A minibinder against a DUF438 domain-containing protein

The starting design was a three-helix binder of 70 residues, lying across the strands of a DUF438 domain-containing protein. Every structure and binding effect described here was computed rather than measured.

Target: MPVDITFVDENDEVRYFSGAKHRIFARSKAIIGRTVQNCHPKESVHIVNAIVEAFKAGEKDHADFWIPIRDRFIHIRYFALRDANGTYKGTIEVSQDVTEIRHLQGQKRLLDW

Starting binder: QSSSSSDEDERFRAALKAFARYIIKFDETGNRNAEDLEDAFESFLRRHFGGDDDLFSLFAELFRDFLEQQ

The predicted pose of the binder on its target:
Amino acid sequence: MPVDITFVDENDEVRYFSGAKHRIFARSKAIIGRTVQNCHPKESVHIVNAIVEAFKAGEKDHADFWIPIRDRFIHIRYFALRDANGTYKGTIEVSQDVTEIRHLQGQKRLLDW
Amino acid sequence: QSSSSSDEDERFRAALKAFARYIIKFDETGNRNAEDLEDAFESFLRRHFGGDDDLFSLFAELFRDFLEQQ
Repeated sequence: MPVDITFVDENDEVRYFSGAKHRIFARSKAIIGRTVQNCHPKESVHIVNAIVEAFKAGEKDHADFWIPIRDRFIHIRYFALRDANGTYKGTIEVSQDVTEIRHLQGQKRLLDW
Repeated sequence: QSSSSSDEDERFRAALKAFARYIIKFDETGNRNAEDLEDAFESFLRRHFGGDDDLFSLFAELFRDFLEQQ
């Protein structure tokens, strides 16, 4: 399953991203230490800023979006990270290609092989 | 028998939050005890999801990948 995970700390700096094989959005080790804003296109950076600011303010703990990119459909989720005291420690961004999942219909509860 | 996509999403979110907690623990220790933290996280995953679960395998690999990036 193509799931991309990126972690940014409380200073908006990228600390981790999941391994690069078949990533939806290409990443390299050169982004470690850069701000999350520097890693997003200008067209979407204001949305990322609004999410991070809401997380820092304690107003929200989650946000999700979905967008078409070429012939794929991408679900993007953001999660606030907090310590035991509730202090903001960063943000996790999770991206998933759900193109094929969107086409599933009904249910499948039993094996067919 | 049957599985629910709602249950899978709930389990994924639980694993993700645990993953984030262990990343925070690693940062708080100043990169000490990486093996102990990896073992503790895998024990958490096994306790809550089972060792043969796809989420166990995914997040155990993700944490190892995180440690290798450090």

From the binder's first helix, Phe12, Leu16, Phe19, Ala20, Ile23 and Ile24 covered a largely hydrophobic target surface that included Phe7, Tyr16, Phe79, Leu81, Ile92 and Val94. Binder Asp9 formed a salt bridge with target Arg77. From the third helix, Leu62 met target Ile5, while Asp65, Phe66 and Gln69 gathered around target Tyr16. This design was the first baseline.

Round 1. With Gln1Met, Phe12Asp and Asp65Asn, predicted binding was reduced, and no reliable pose emerged. Phe12 had rested against target Arg77 and Val94, and Asp65 had hydrogen-bonded to target Tyr16 and the Gly19 backbone. Trading a ring for a small charged group may have hurt, but the substitutions were not separated.

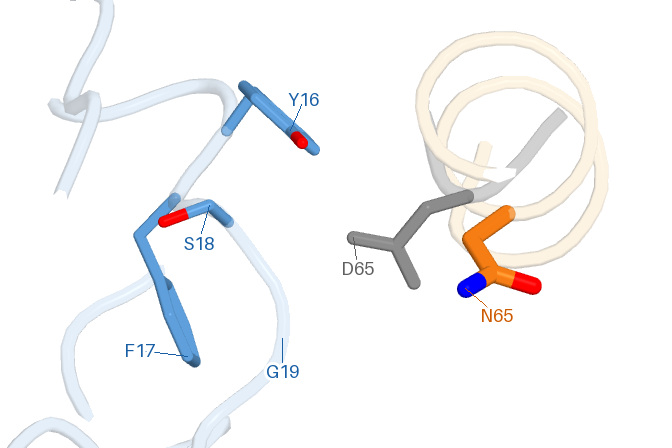
Asp65Asn laid onto the baseline pose near target Tyr16 and Gly19, with the old side chain gray, the new one orange and target residues blue. The close-ups each come from a single predicted structure, whose polar contacts are dashed; the text follows the consensus of the predictions, so the two can differ.

Round 2. Ser2Asn, Ser6Glu and Gln69Arg left predicted binding essentially unchanged. Positions 2 and 6 made no lasting contact. Arg69 gave up packing on target Tyr16 but hydrogen-bonded to the backbone of Phe17 and Ser18, apparently an even trade.

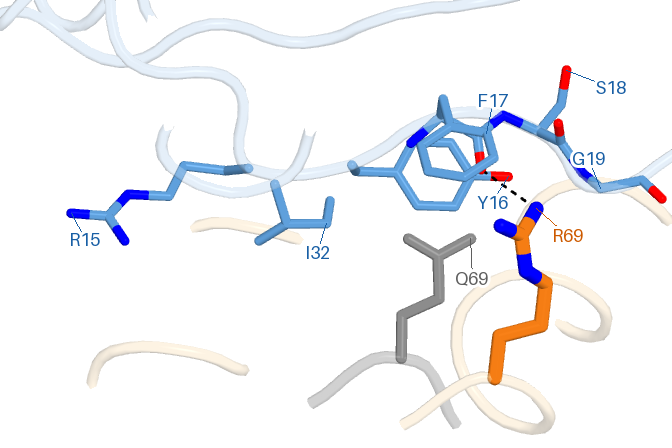
Gln69Arg beside target Tyr16, Phe17 and Ser18.

Round 3. Asp27Phe, in the first helix, was predicted to strengthen binding. The aspartate had no steady partner, whereas the phenylalanine lay against target Phe7 and Arg15. An aromatic ring suits both another ring and arginine's flat charged group, so it probably extended the interface. This became the baseline.

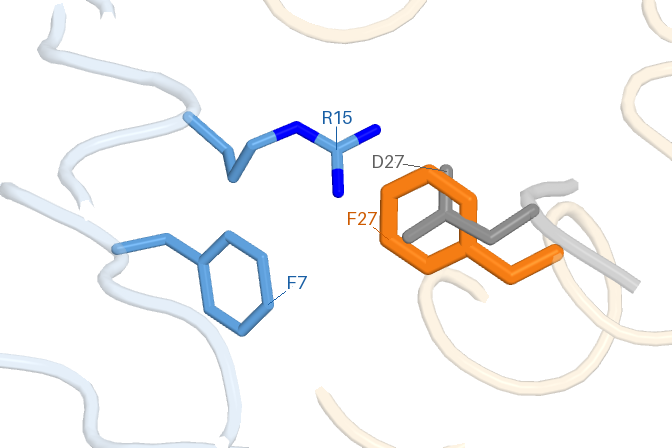
Asp27Phe with target Phe7 and Arg15.

Round 4. After Arg13Val, Leu58Phe and Leu62His, predicted affinity was much higher. Val13 kept the contact with target Phe79 and removed a positive charge near target Arg77, at the cost of a hydrogen bond to the target's His62. Phe58 reached target Ile5 as well as Val3, while the binder's new His62 only grazed the surface. Leu16, Ala20 and Ile23 gained contacts; Phe12 and Phe27 lost some. Less repulsion and fuller hydrophobic packing plausibly contributed, and all three substitutions entered the baseline.

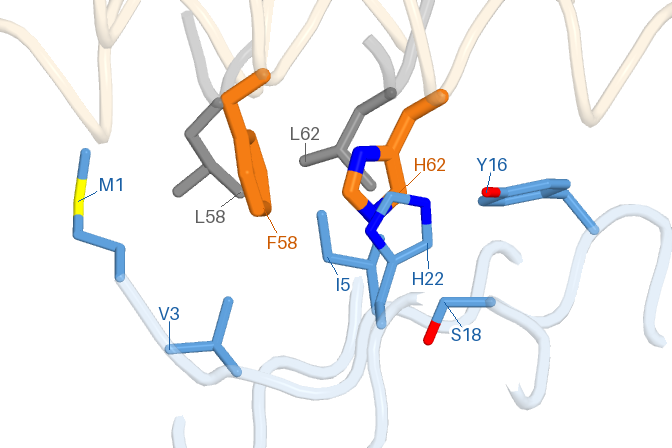
Leu62His and Leu58Phe near target Val3, Ile5, Tyr16 and Ser18.

Round 5. The variant with Phe12Trp, Ala20Ile and Arg21Phe was predicted to bind far worse and had no dependable pose. Phe12 had touched target Met1, and Arg21 had only brushed Leu81. Ala20, however, had nestled among target Phe7, Leu81 and Ile92, where a branched side chain may not have fitted.

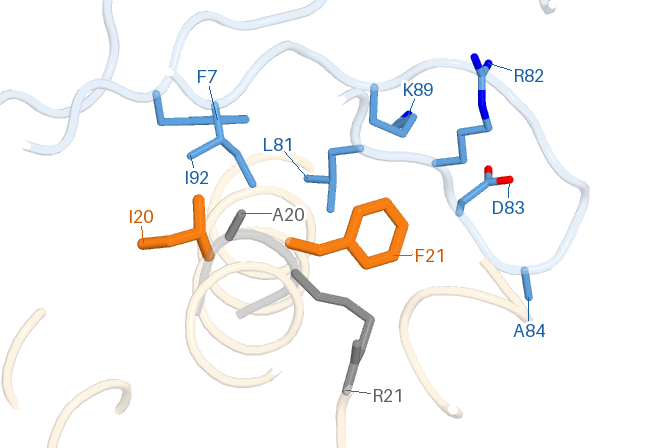
Ala20Ile and Arg21Phe laid onto the baseline pose near target Phe7, Leu81 and Ile92.

Round 6. Leu16Ser, Phe58Glu and Glu68Ala sharply lowered predicted affinity, leaving no trustworthy pose. Leu16 had covered target Ile5, Phe79, Ile92 and Val94, and Phe58 had covered Val3 and Ile5; Glu68 had no steady partner. Polar replacements probably left this hydrophobic patch poorly covered.

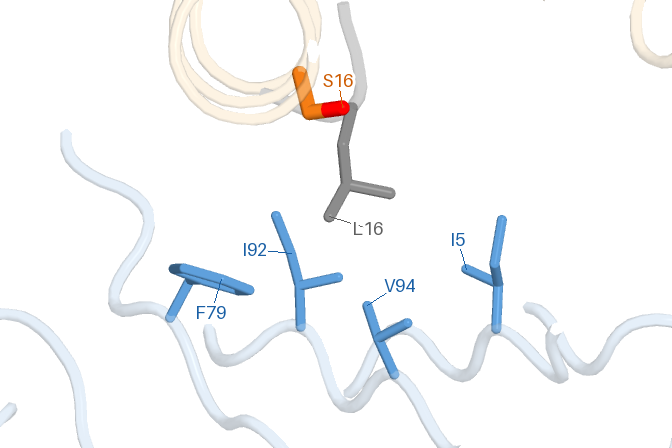
Leu16Ser laid onto the baseline pose among target Ile5, Phe79, Ile92 and Val94.

Round 7. With Ile23Met and Glu68Lys, predicted binding stayed about the same. Methionine, also hydrophobic, met target Phe7 and Tyr16 as isoleucine had, and position 68 remained free. Small contact shifts elsewhere brought no net gain, and the baseline stood.

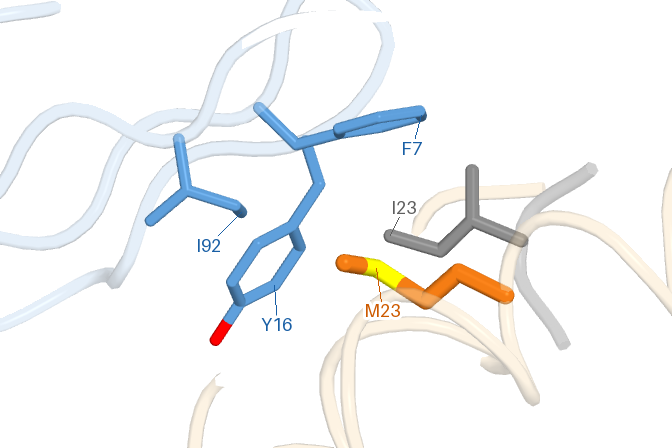
Ile23Met with target Phe7, Tyr16 and Ile92.

Round 8. Gln70Glu, at the binder's C-terminus, was predicted to weaken binding. Glutamine had skimmed target Arg15, and glutamate skimmed Arg15 and Ile32 without forming a salt bridge. Such light contacts did not explain the loss.

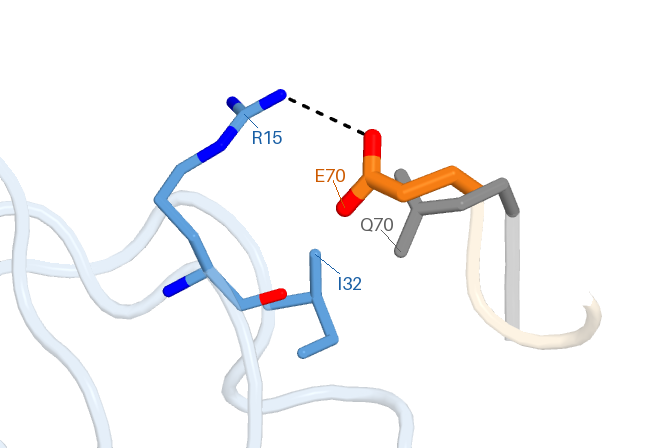
Gln70Glu near target Arg15 and Ile32.

Round 9. Glu61Ser, Phe66Leu and Glu68Lys greatly reduced predicted binding. Positions 61 and 68 stayed off the target, and Leu66 still met target Tyr16. Binder His62 gained packing, while Ala20 lost target Phe7. Since Lys68 had been tolerated in round 7, losing the aromatic pairing with Tyr16 was a plausible cause, though the contacts hardly accounted for so large a drop.

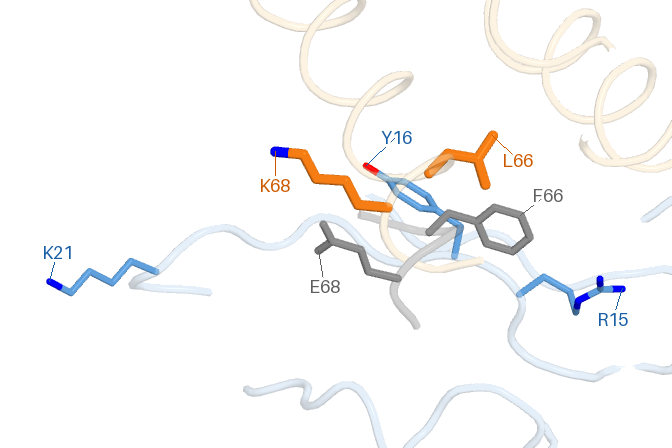
Phe66Leu and Glu68Lys near target Arg15, Tyr16 and Lys21.

Round 10. Arg21Asn and Ile24Val improved predicted binding. Asn21, like the arginine, only brushed target Leu81. The smaller Val24 kept target Phe7 and exchanged Leu81 for Lys89. Binder Glu28 gained a salt bridge to that lysine, and binder His62 settled against target Ile5. The pair may have let the helix seat more closely, and both joined the baseline.

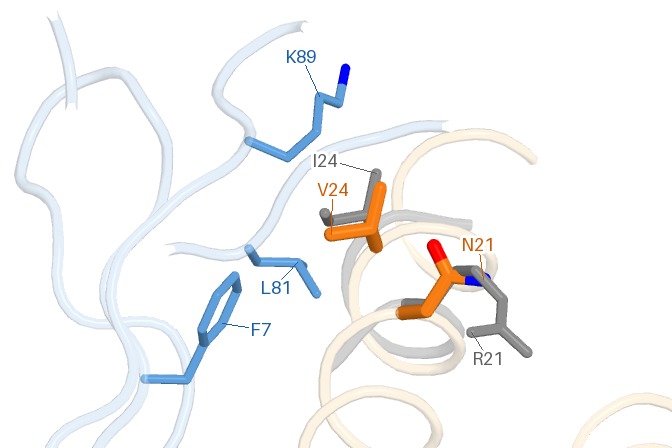
Ile24Val and Arg21Asn with target Phe7, Leu81 and Lys89.

Round 11. With Phe12Trp and Glu68Trp, predicted affinity was lower. Phe12 had lightly touched target Val3, Arg77 and Val94, whereas Trp12 grazed only Val3. Previously free, position 68 now leaned on target Lys29. Extra bulk and a new contact evidently did not guarantee a gain.

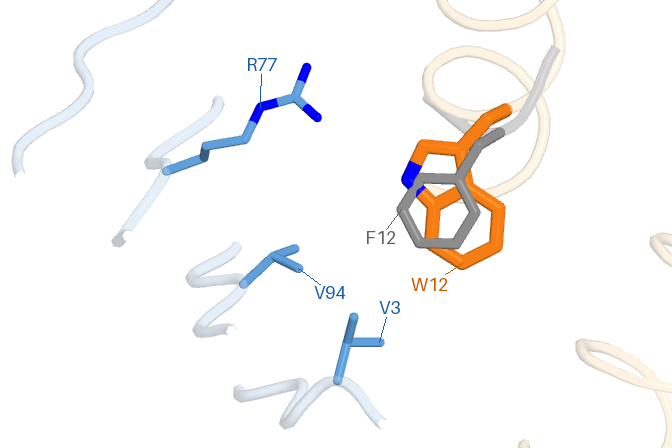
Phe12Trp near target Val3, Arg77 and Val94.

Round 12. Glu35Ala and Phe44Tyr made little difference to predicted binding. Both lay in the second helix, with no steady target contact before or after.

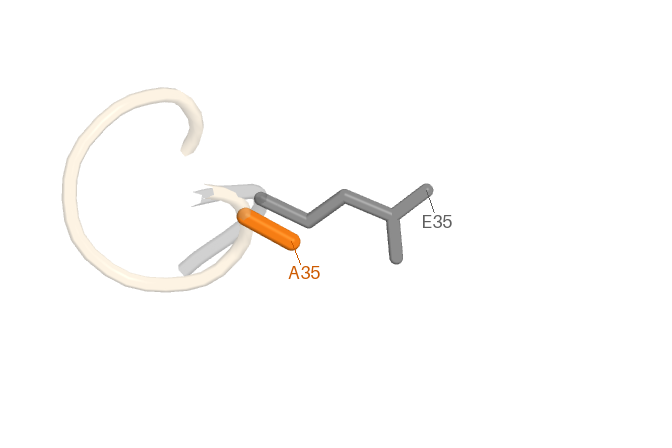
Glu35Ala, with no target residue close enough to draw.

Round 13. Gln1Leu, Glu8Arg and Lys17Ile were predicted to weaken binding severely, and no convincing pose was found. Only Lys17 had held a target contact, with Phe79. Lysine's long, flexible chain can lie along a ring in a way that branched isoleucine perhaps could not.

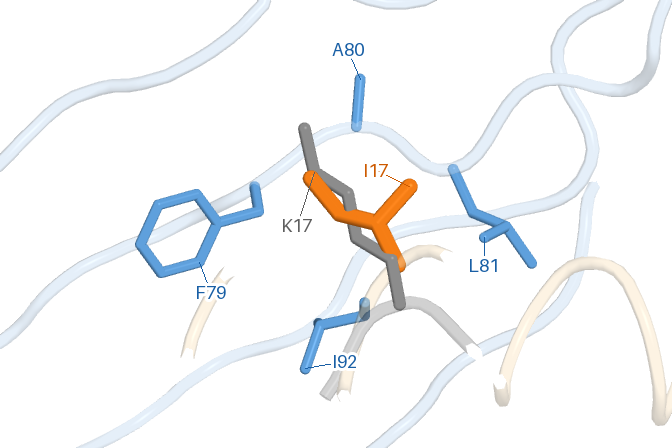
Lys17Ile laid onto the baseline pose near target Phe79 and Leu81.

Round 14. After Glu8Arg and Glu10Arg, predicted affinity was roughly unchanged. Neither position in the first helix engaged the target with either charge. This made Arg8 a less likely cause of the previous round's loss.

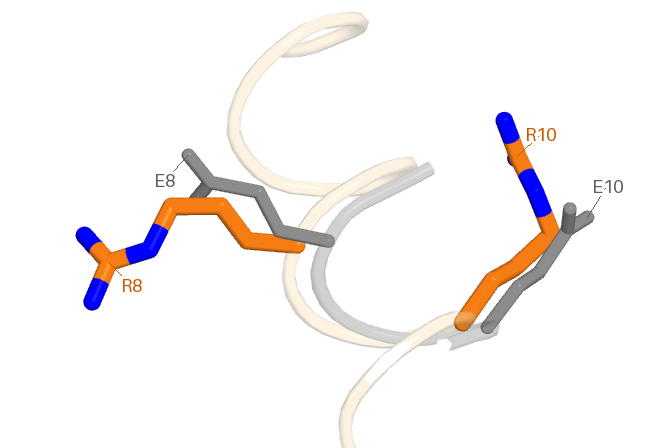
Glu8Arg and Glu10Arg, with no target residue close enough to draw.

Round 15. The variant carrying Asp54Ala and Glu61Asp was predicted to bind about as well as the baseline. Both positions in the third helix remained without a steady target partner, which probably explained their tolerance.

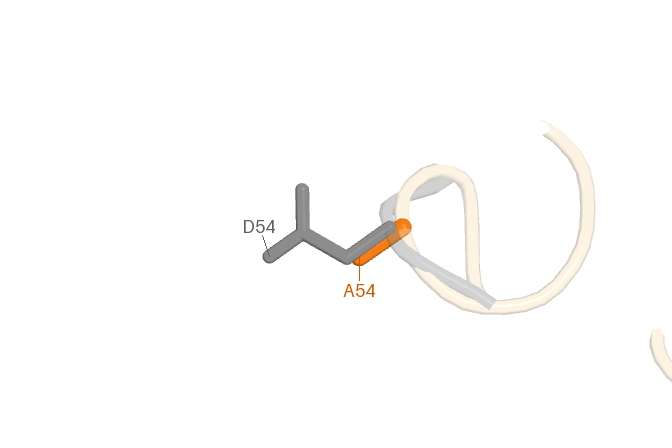
Asp54Ala, with no target residue close enough to draw.

Round 16. With Glu10Arg, Val13Gln and Ala18Gly, predicted binding was strongly reduced, and the pose became uncertain. Only Val13 had touched the target, at Phe79, and Arg10 had been tolerated in round 14. Glutamine may have suited that ring less well than valine, or glycine may have loosened the first helix.

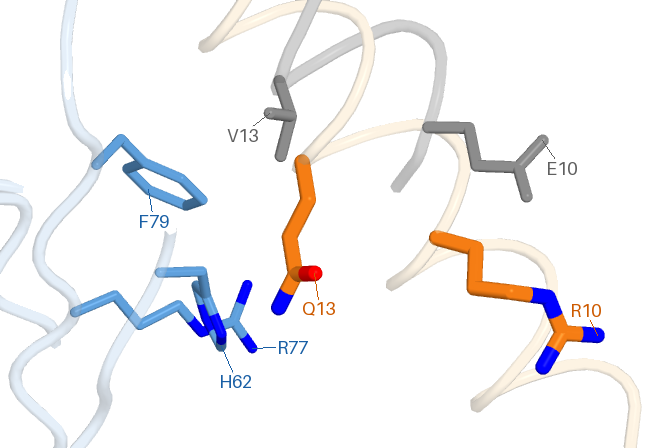
Val13Gln and Glu10Arg near the target's His62, Arg77 and Phe79.

The best design came from round 10 and carried Arg13Val, Arg21Asn, Ile24Val, Asp27Phe, Leu58Phe and Leu62His. It was predicted to bind far better than the start, with a confidently modelled interface.

Final binder: QSSSSSDEDERFVAALKAFANYIVKFFETGNRNAEDLEDAFESFLRRHFGGDDDLFSFFAEHFRDFLEQQ

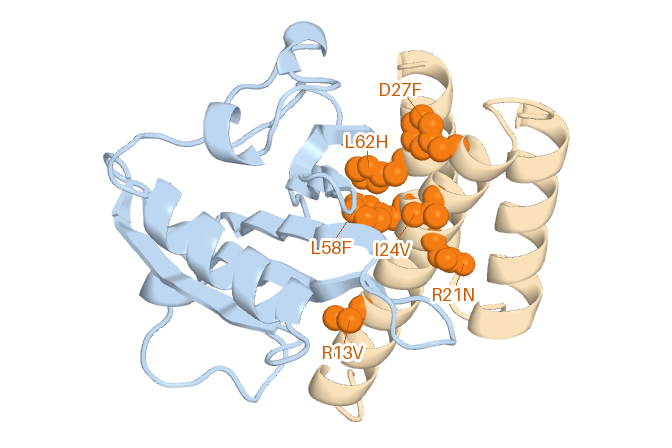
The final complex, with the target pale blue, the binder pale orange and side chains that differ from the start as orange spheres.

The predictions favored hydrophobic cover over the target's strands: binder Leu16 at the center, Val13 and the chain of Lys17 on target Phe79, compact Ala20 and Val24 around target Phe7, and isoleucine or methionine at 23. Aromatic residues suited binder position 27 against target Arg15, 58 against Val3 and Ile5, and 19 and 66 against Tyr16. In the final model, binder His62 and Gln69 added hydrogen bonds to target Tyr16 and the Phe17 backbone, while Asp9 and Glu28 paired with target Arg77 and Lys89.

The predictions argued against glutamate at binder position 70 and, less certainly because substitutions came in groups, against polar residues at 16 and 58, aspartate or tryptophan at 12, isoleucine at 17 or 20, leucine at 66, and a positive charge at 13 beside target Arg77.